# Tuning a minibinder against ubiquitin carboxyl-hydrolase

The target is ubiquitin carboxyl-hydrolase: MSDTKRKTGRPSKYSDEMAENICEKIANGRSLRSICAEDGMPTTSTVCKWLIENKEFSEQYARARDKQADYFAEEIIEIADSAEAESAAVAKAKLQIDARKWAASKIAPKKYGDKVEQQITGNLAIQADVKLSDLFLSDEE

The starting minibinder is: SELRRELEEYDYDAAARRQRRQAERVARRLAGGDEELIEEDVETALDAFEAFVMQLLVEASRE

This is the structural model for those sequences.
């Protein structure tokens, strides 16, 4: 009698297949918000809880985010190269580039970070970034 | 491990709603009323906020 049967309880929403699906899309540059809007996907809040509760998922997700930072770095070049020489198009491209630079620097600071930023140590601290900080206007509680 | 306990009580949906409202206010100030640019600015800010918060959670889970 085998006692290694598969877990038969249906986890609320978590499965290895779901984790791989989410992480693959993250690695390909998708935002988690857009992924979670798809049918059959968990909410972003649910993914947040999974990151806290499931260490294996957290590590898989971290690797996916590292790949996303690389994706952003390559995408920045494409955005800059394809921007039309018109002031509105340049302003839009600059915003998109700055956002991706900022995100990559926070995701993979050793690879894409600027050492001039002093670490605000602590997992609850939010590092300031001049450009995107204005858009965040963090309201931490 | 106390940090982890605090993170388990973290209400991401509420934080994201507050960030959206703030991002909308800032984007309107910067974009000068161009609604398409405002919407793109807000989405960009929310995606960056999401990436940052999730990275903090990943780092906290390693402690």
């Amino acid at each position: 009698m085998s006692d290694t049967k598969r877990k038969t309880g249906r986890p609320s929403k978590y499965s290895d297949e779901m984790a791989e699906n989410i992480c693959e899309k993250i690695a390909n540059g998708r935002s988690l918000r857009s992924i979670c809007a798809e049918d059959g996907m968990p909410t972003t809040s649910t993914v947040c809880k999974w990151l806290i509760e499931n260490k294996e998922f957290s590590e898989q997700y971290a690797r996916a985010r590292d790949k996303q930072a690389d994706y952003f770095a390559e995408e920045i070049i494409e955005i800059a190269d394809s921007a039309e020489a018109e002031s509105a198009a340049v302003a839009k491209a600059k915003l998109q580039i700055d956002a991706r630079k900022w995100a990559a620097s926070k995701i993979a600071p050793k690879k894409y970070g600027d050492k001039v930023e002093q670490q605000i140590t602590g997992n609850l601290a939010i590092q300031a970034d001049v450009k995107l900080s204005d858009l965040f206007l963090s309201d931490e509680e | 491990s106390e940090l982890r306990r605090e993170l388990e009580e973290y209400d991401y949906d509420a934080a994201a709603r507050r960030q959206r409202r703030q991002a909308e206010r800032v984007a309107r100030r910067l974009a000068g009323g161009d609604e398409e640019l405002i919407e793109e600015d807000v989405e960009t800010a929310l995606d960056a906020f999401e990436a940052f918060v999730m990275q903090l959670l990943v780092e906290a889970s390693r402690e």

All structures and binding changes here are computed predictions, not laboratory observations.

## Along the third helix and beyond

The first step is L57A, in the binder's third helix, and predicted binding is much stronger. Leu57 rests against the target's Cys48, Leu51 and Ile52, whereas alanine touches only Leu51. The binder shifts, and its Met54 gains the target's Thr44, suggesting that a smaller side chain lets the helix settle better. This variant becomes the incumbent, the best design so far and the basis for further mutations.

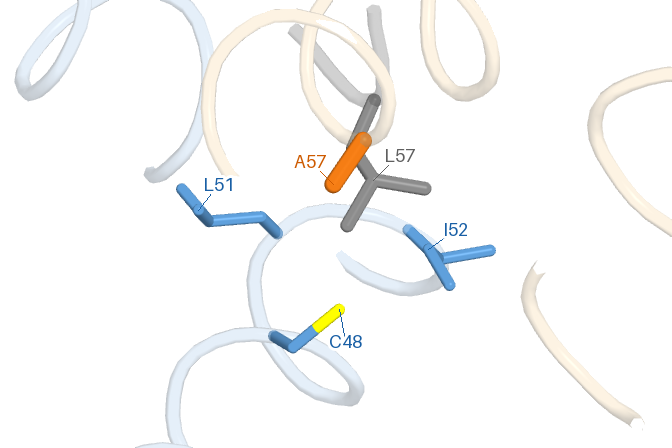
L57A beside the target's Cys48, Leu51 and Ile52, with the old side chain gray, the new one orange and target residues blue. Throughout, dashed lines are the polar contacts of just the one model drawn; the discussion ignores those that don't recur across predictions.

Step two combines Y10L, T44E and E50S, and the modelled interaction gets much weaker. No reliable bound arrangement emerges. In the incumbent, Glu50 hydrogen-bonds to the target's backbone at Leu32 and Arg33, Thr44 grazes the target's Ala99, and Tyr10 has no lasting partner. Losing those bonds or putting a charge near Ala99 could be responsible.

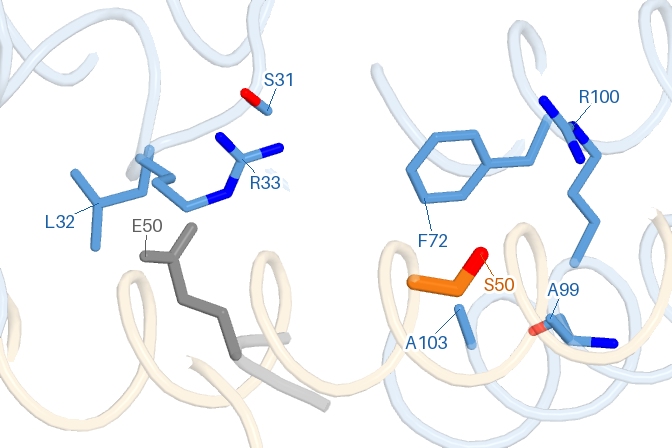
E50S, overlaid on the incumbent's pose, near the target's Ser31, Leu32 and Arg33.

With E2D, Y10Q and L30K, step three is expected to be a much weaker binder. It cannot be placed on the target with confidence. None of these positions, in the first helix, a loop and the second helix, makes steady contact in the incumbent, so the contacts offer no explanation.

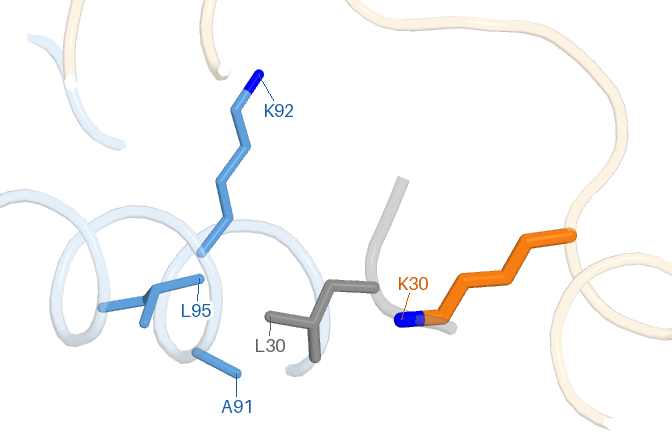
L30K, overlaid on the incumbent's pose, near the target's Ala91, Lys92 and Leu95.

Step four pairs L30Y with A57G, and predicted binding is much weaker, again without a dependable pose. Glycine removes the methyl group that meets the target's Leu51 and tends to loosen helices, although the bulky tyrosine could also be at fault.

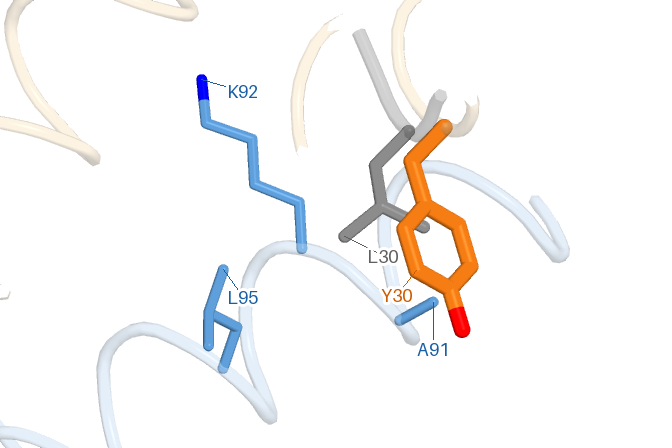
L30Y, overlaid on the incumbent's pose, beside the target's Ala91, Lys92 and Leu95.

## Facing the target's Lys92 to Lys106 helix

Step five brings D41L and F52E to the third helix, and the modelled interaction gets stronger. Phe52 leans on the target's Leu124, while Glu52 instead forms a salt bridge with its Lys106. Leu41 replaces an unengaged aspartate and brushes the target's nonpolar Leu95 and Ala99. As the binder moves, its Asp34, Leu37 and Glu40 gain contacts around the target's Lys92 and Gln96. Both mutations carry forward, their contributions unseparated.

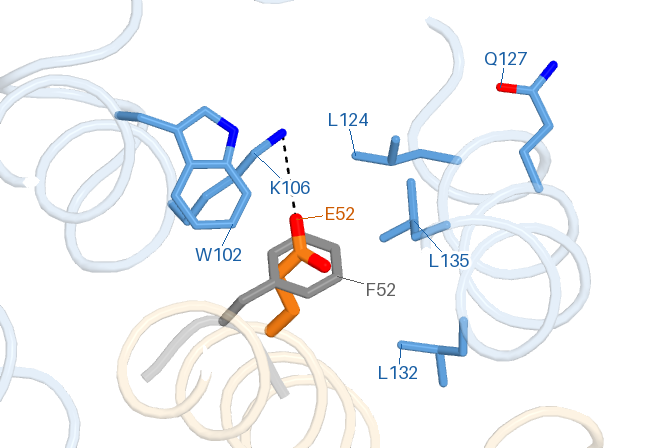
F52E with target residues including Trp102, Lys106 and Leu124.

D34Y, L37Q and E52Q make up step six, where predicted binding is weaker. Removing the two acids costs salt bridges to the target's Lys92 and Lys106. Polar Gln37 also only skims the target, where leucine sits against its Lys92 and Gln96. The incumbent stays.

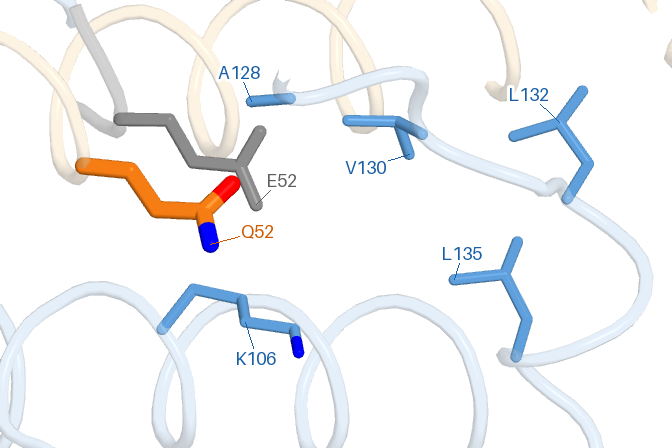
E52Q near the target's Lys106, Ala128 and Leu132.

Step seven tries E52Q with E6Q, and predicted binding is essentially unchanged. Gln52 still lies against the target's Lys106 without the salt bridge, and Gln6 adds only a glancing contact. This suggests that the previous setback owes more to positions 34 and 37. Neither mutation is kept.

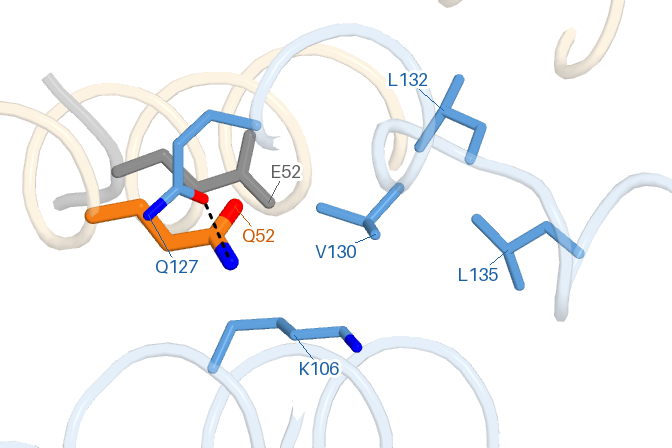
E52Q near the target's Lys106, Gln127 and Leu132.

Step eight reverses a charge with E40K, and the modelled interaction holds about level. The binder gives up a hydrogen bond to the target's Gln96 and a salt bridge to its Arg100, while binder Leu41 settles onto the target's Leu95. Either those polar links matter little or the packing compensates. Glu40 remains.

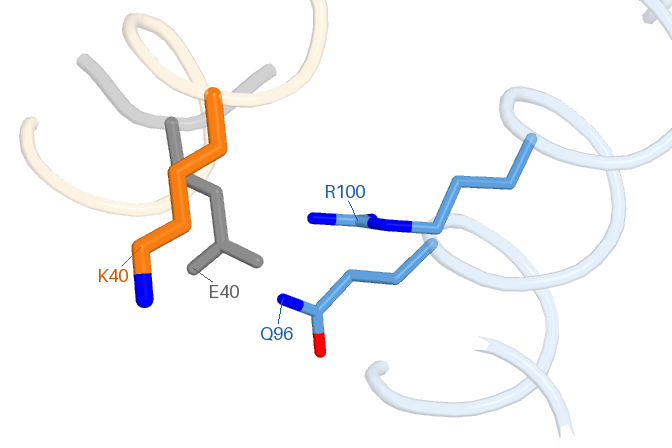
E40K beside the target's Gln96 and Arg100.

In step nine, E6A leaves predicted binding about the same. The pose moves, but neither side chain at this first-helix position steadily touches the target. The mutation is set aside.

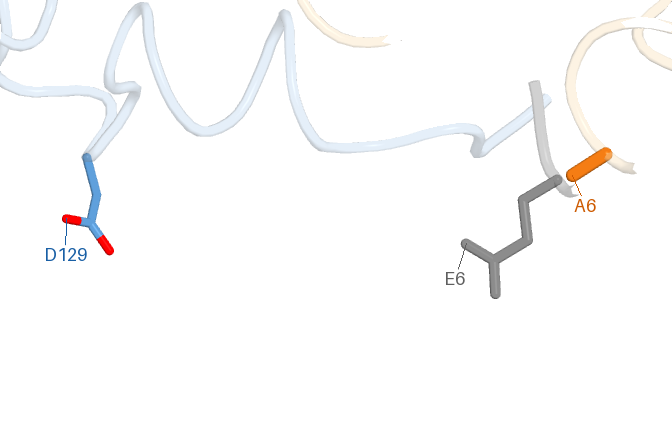
E6A with the target's Asp129.

## Around the target's Arg33 and Ile52

Step ten, carrying Y12L, E43D and E50D, is expected to be a stronger binder. Leu12 preserves the tyrosine's contact with the target's Thr44. Of the shortened acids, Asp43 lets go of the target's Arg33, while Asp50 keeps its salt bridge there.

In the shifted pose, binder Asp47 leaves its pairing with Arg33 for the target's Arg65 and takes over Glu50's hydrogen bond to the target's Leu32 backbone. Binder Arg20 also moves clear of the like-charged Arg33. A better arrangement of charges plausibly explains the gain, and all three mutations join the incumbent.

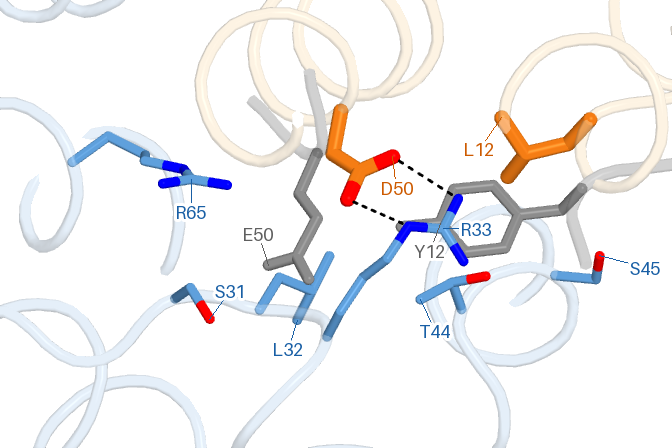
E50D and Y12L with target residues including Leu32, Arg33, Thr44 and Arg65.

Step eleven introduces E52F and S61F, and predicted binding is much weaker. Phe52 loses the contact with the target's Lys106. Phe61 spreads over more of the target around Ile52 and Lys55 but cannot make serine's hydrogen bond to the target's Ser58. Binder Arg62 also ends up near the target's Lys110, a possible repulsion. Both mutations are dropped.

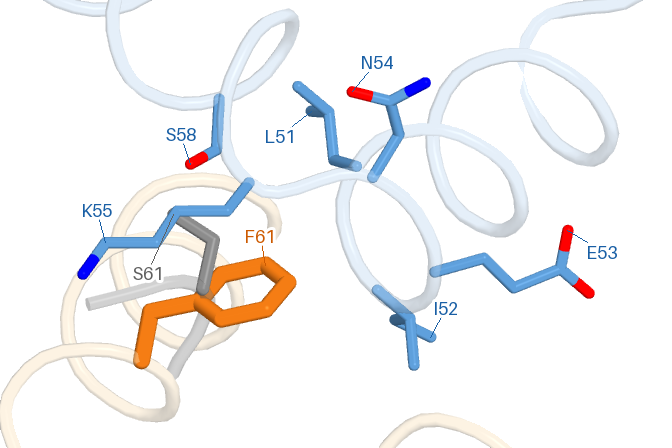
S61F among the target's Ile52, Asn54, Lys55 and Ser58.

E40Q and D50Y, in step twelve, leave the modelled interaction roughly as it was. Gln40 retains the hydrogen bond to the target's Gln96, and Tyr50 turns from the target's Arg33 to pack and hydrogen-bond with its Thr44. That new contact may offset the salt bridges lost at both positions. The incumbent stands.

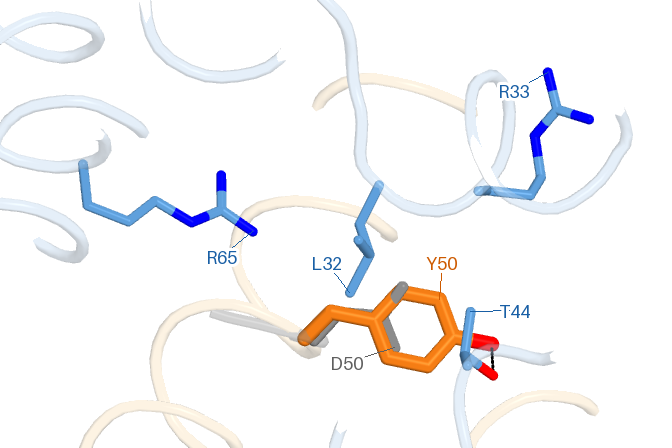
D50Y with the target's Leu32, Arg33, Thr44 and Arg65.

Step thirteen makes E2D, R29K and D50Q, and the modelled interaction gets weaker. Positions 2 and 29 remain unengaged, while Gln50 trades the salt bridge with the target's Arg33 for a bond to its backbone. Binder Asp47 loses its links to the target's Leu32, Arg65 and Gln68. Step twelve tolerates losing both the Arg33 bridge and the Gln68 bond, so the Leu32 and Arg65 links look the likelier cost.

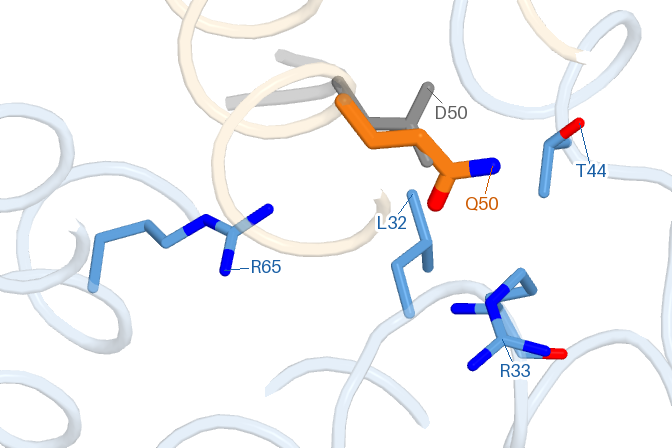
D50Q with the target's Leu32, Arg33, Thr44 and Arg65.

## The patch around the target's Tyr61

With M54R and V58P in step fourteen, predicted binding is much weaker, and no trustworthy pose is found. The incumbent's Met54 nestles among the target's Leu32, Thr44, Cys48, Leu51 and Tyr61, and its Val58 covers the target's Ser58 and Tyr61. Arginine would push a charge into a largely nonpolar patch, and proline disrupts helices. Either might be enough.

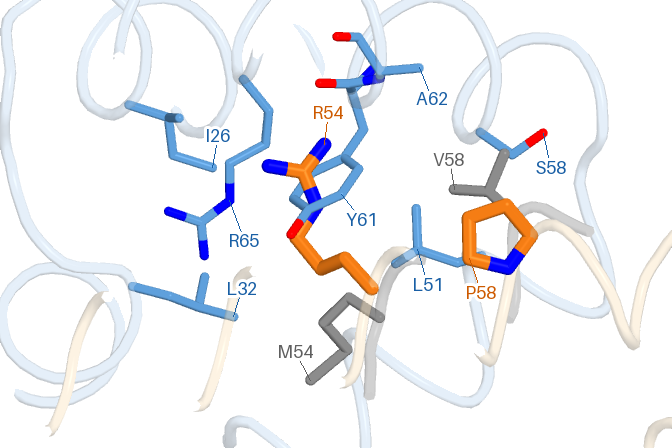
M54R and V58P, overlaid on the incumbent's pose, near the target's Leu32, Leu51, Ser58 and Tyr61.

## The binder's first and second helices

Step fifteen, with L3H, R4T and R29Y, is expected to be a weaker binder. Arg4 lies along the target's Ile52 and hydrogen-bonds to its backbone, whereas the shorter threonine hardly reaches it. His3 loses a faint contact, and position 29 has no steady partner either way. The lost arginine is a plausible cause, though it is not tested alone.

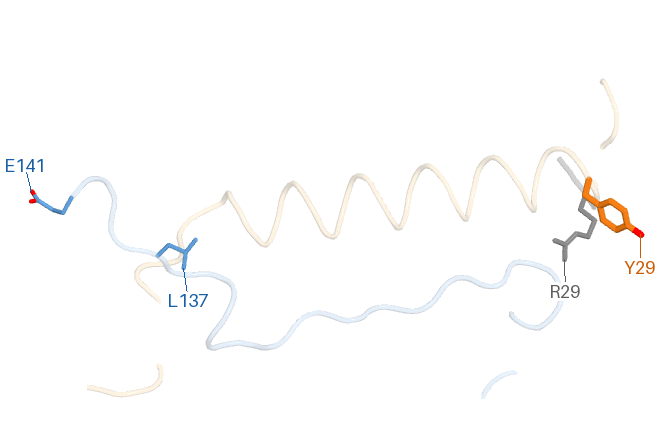
R29Y with the target's Leu137 and Glu141.

Step sixteen is Q19F, in the second helix, and predicted binding is weaker. Glutamine just brushes the target's Asp129, while phenylalanine packs against its Leu132. Elsewhere, binder Asp47, Ala51 and Val58 lose contacts with the target's Leu32, Arg65 and Tyr61, respectively. The local gain appears to come at the third helix's expense.

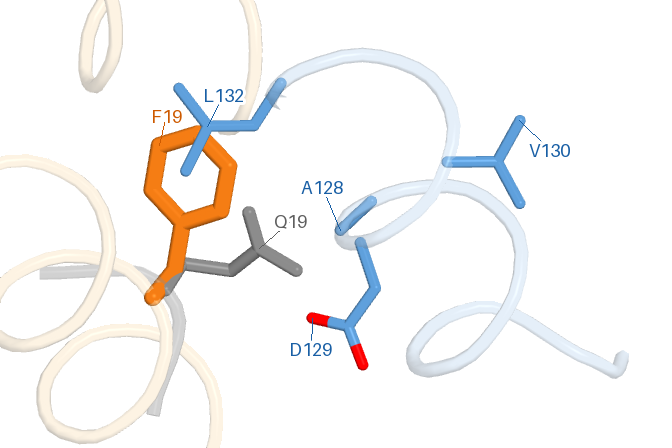
Q19F beside the target's Ala128, Asp129, Val130 and Leu132.

## What this target wants

The best design overall comes from step ten, and its predicted binding is much stronger than the start's. It carries Y12L, D41L, E43D, E50D, F52E and L57A: SELRRELEEYDLDAAARRQRRQAERVARRLAGGDEELIEELVDTALDAFDAEVMQLAVEASRE

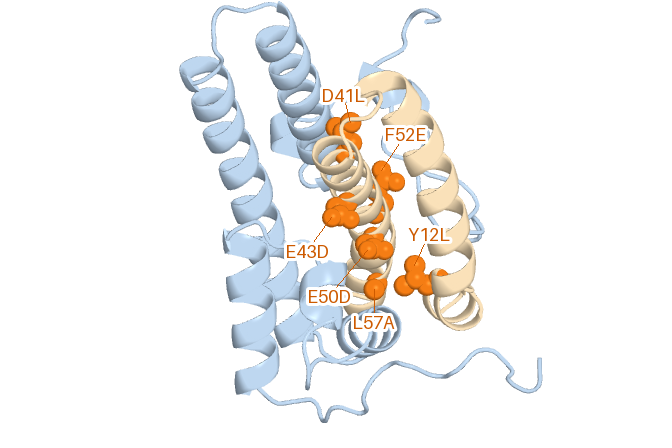
The whole final complex, with the target pale blue, the binder pale orange and side chains that differ from the start as orange spheres.

The predictions favor an interface carried by the binder's third helix. Nonpolar Met54 and Val58 cover the patch around the target's Tyr61, with a small alanine at 57 and a hydrogen-bonding serine at 61. Alanine in place of leucine at 57 is the only gain traced to a single mutation.

They also favor an aspartate at 47 positioned to reach the target's Leu32 backbone and Arg65. At the edges, a long arginine at 4, an acid at 34 and leucine at 37 appear useful. Positions 40, 50 and 52 are acidic in the best design but have some latitude: variants with lysine or glutamine at 40, tyrosine at 50 or glutamine at 52 are predicted to bind about as well as their parents.

The changes to avoid, mostly judged in combinations, are a charge at 54, glycine or proline late in the third helix, and phenylalanine at 19 or at 52 and 61 together. Extra local contact seems to count for little if it unseats the third helix.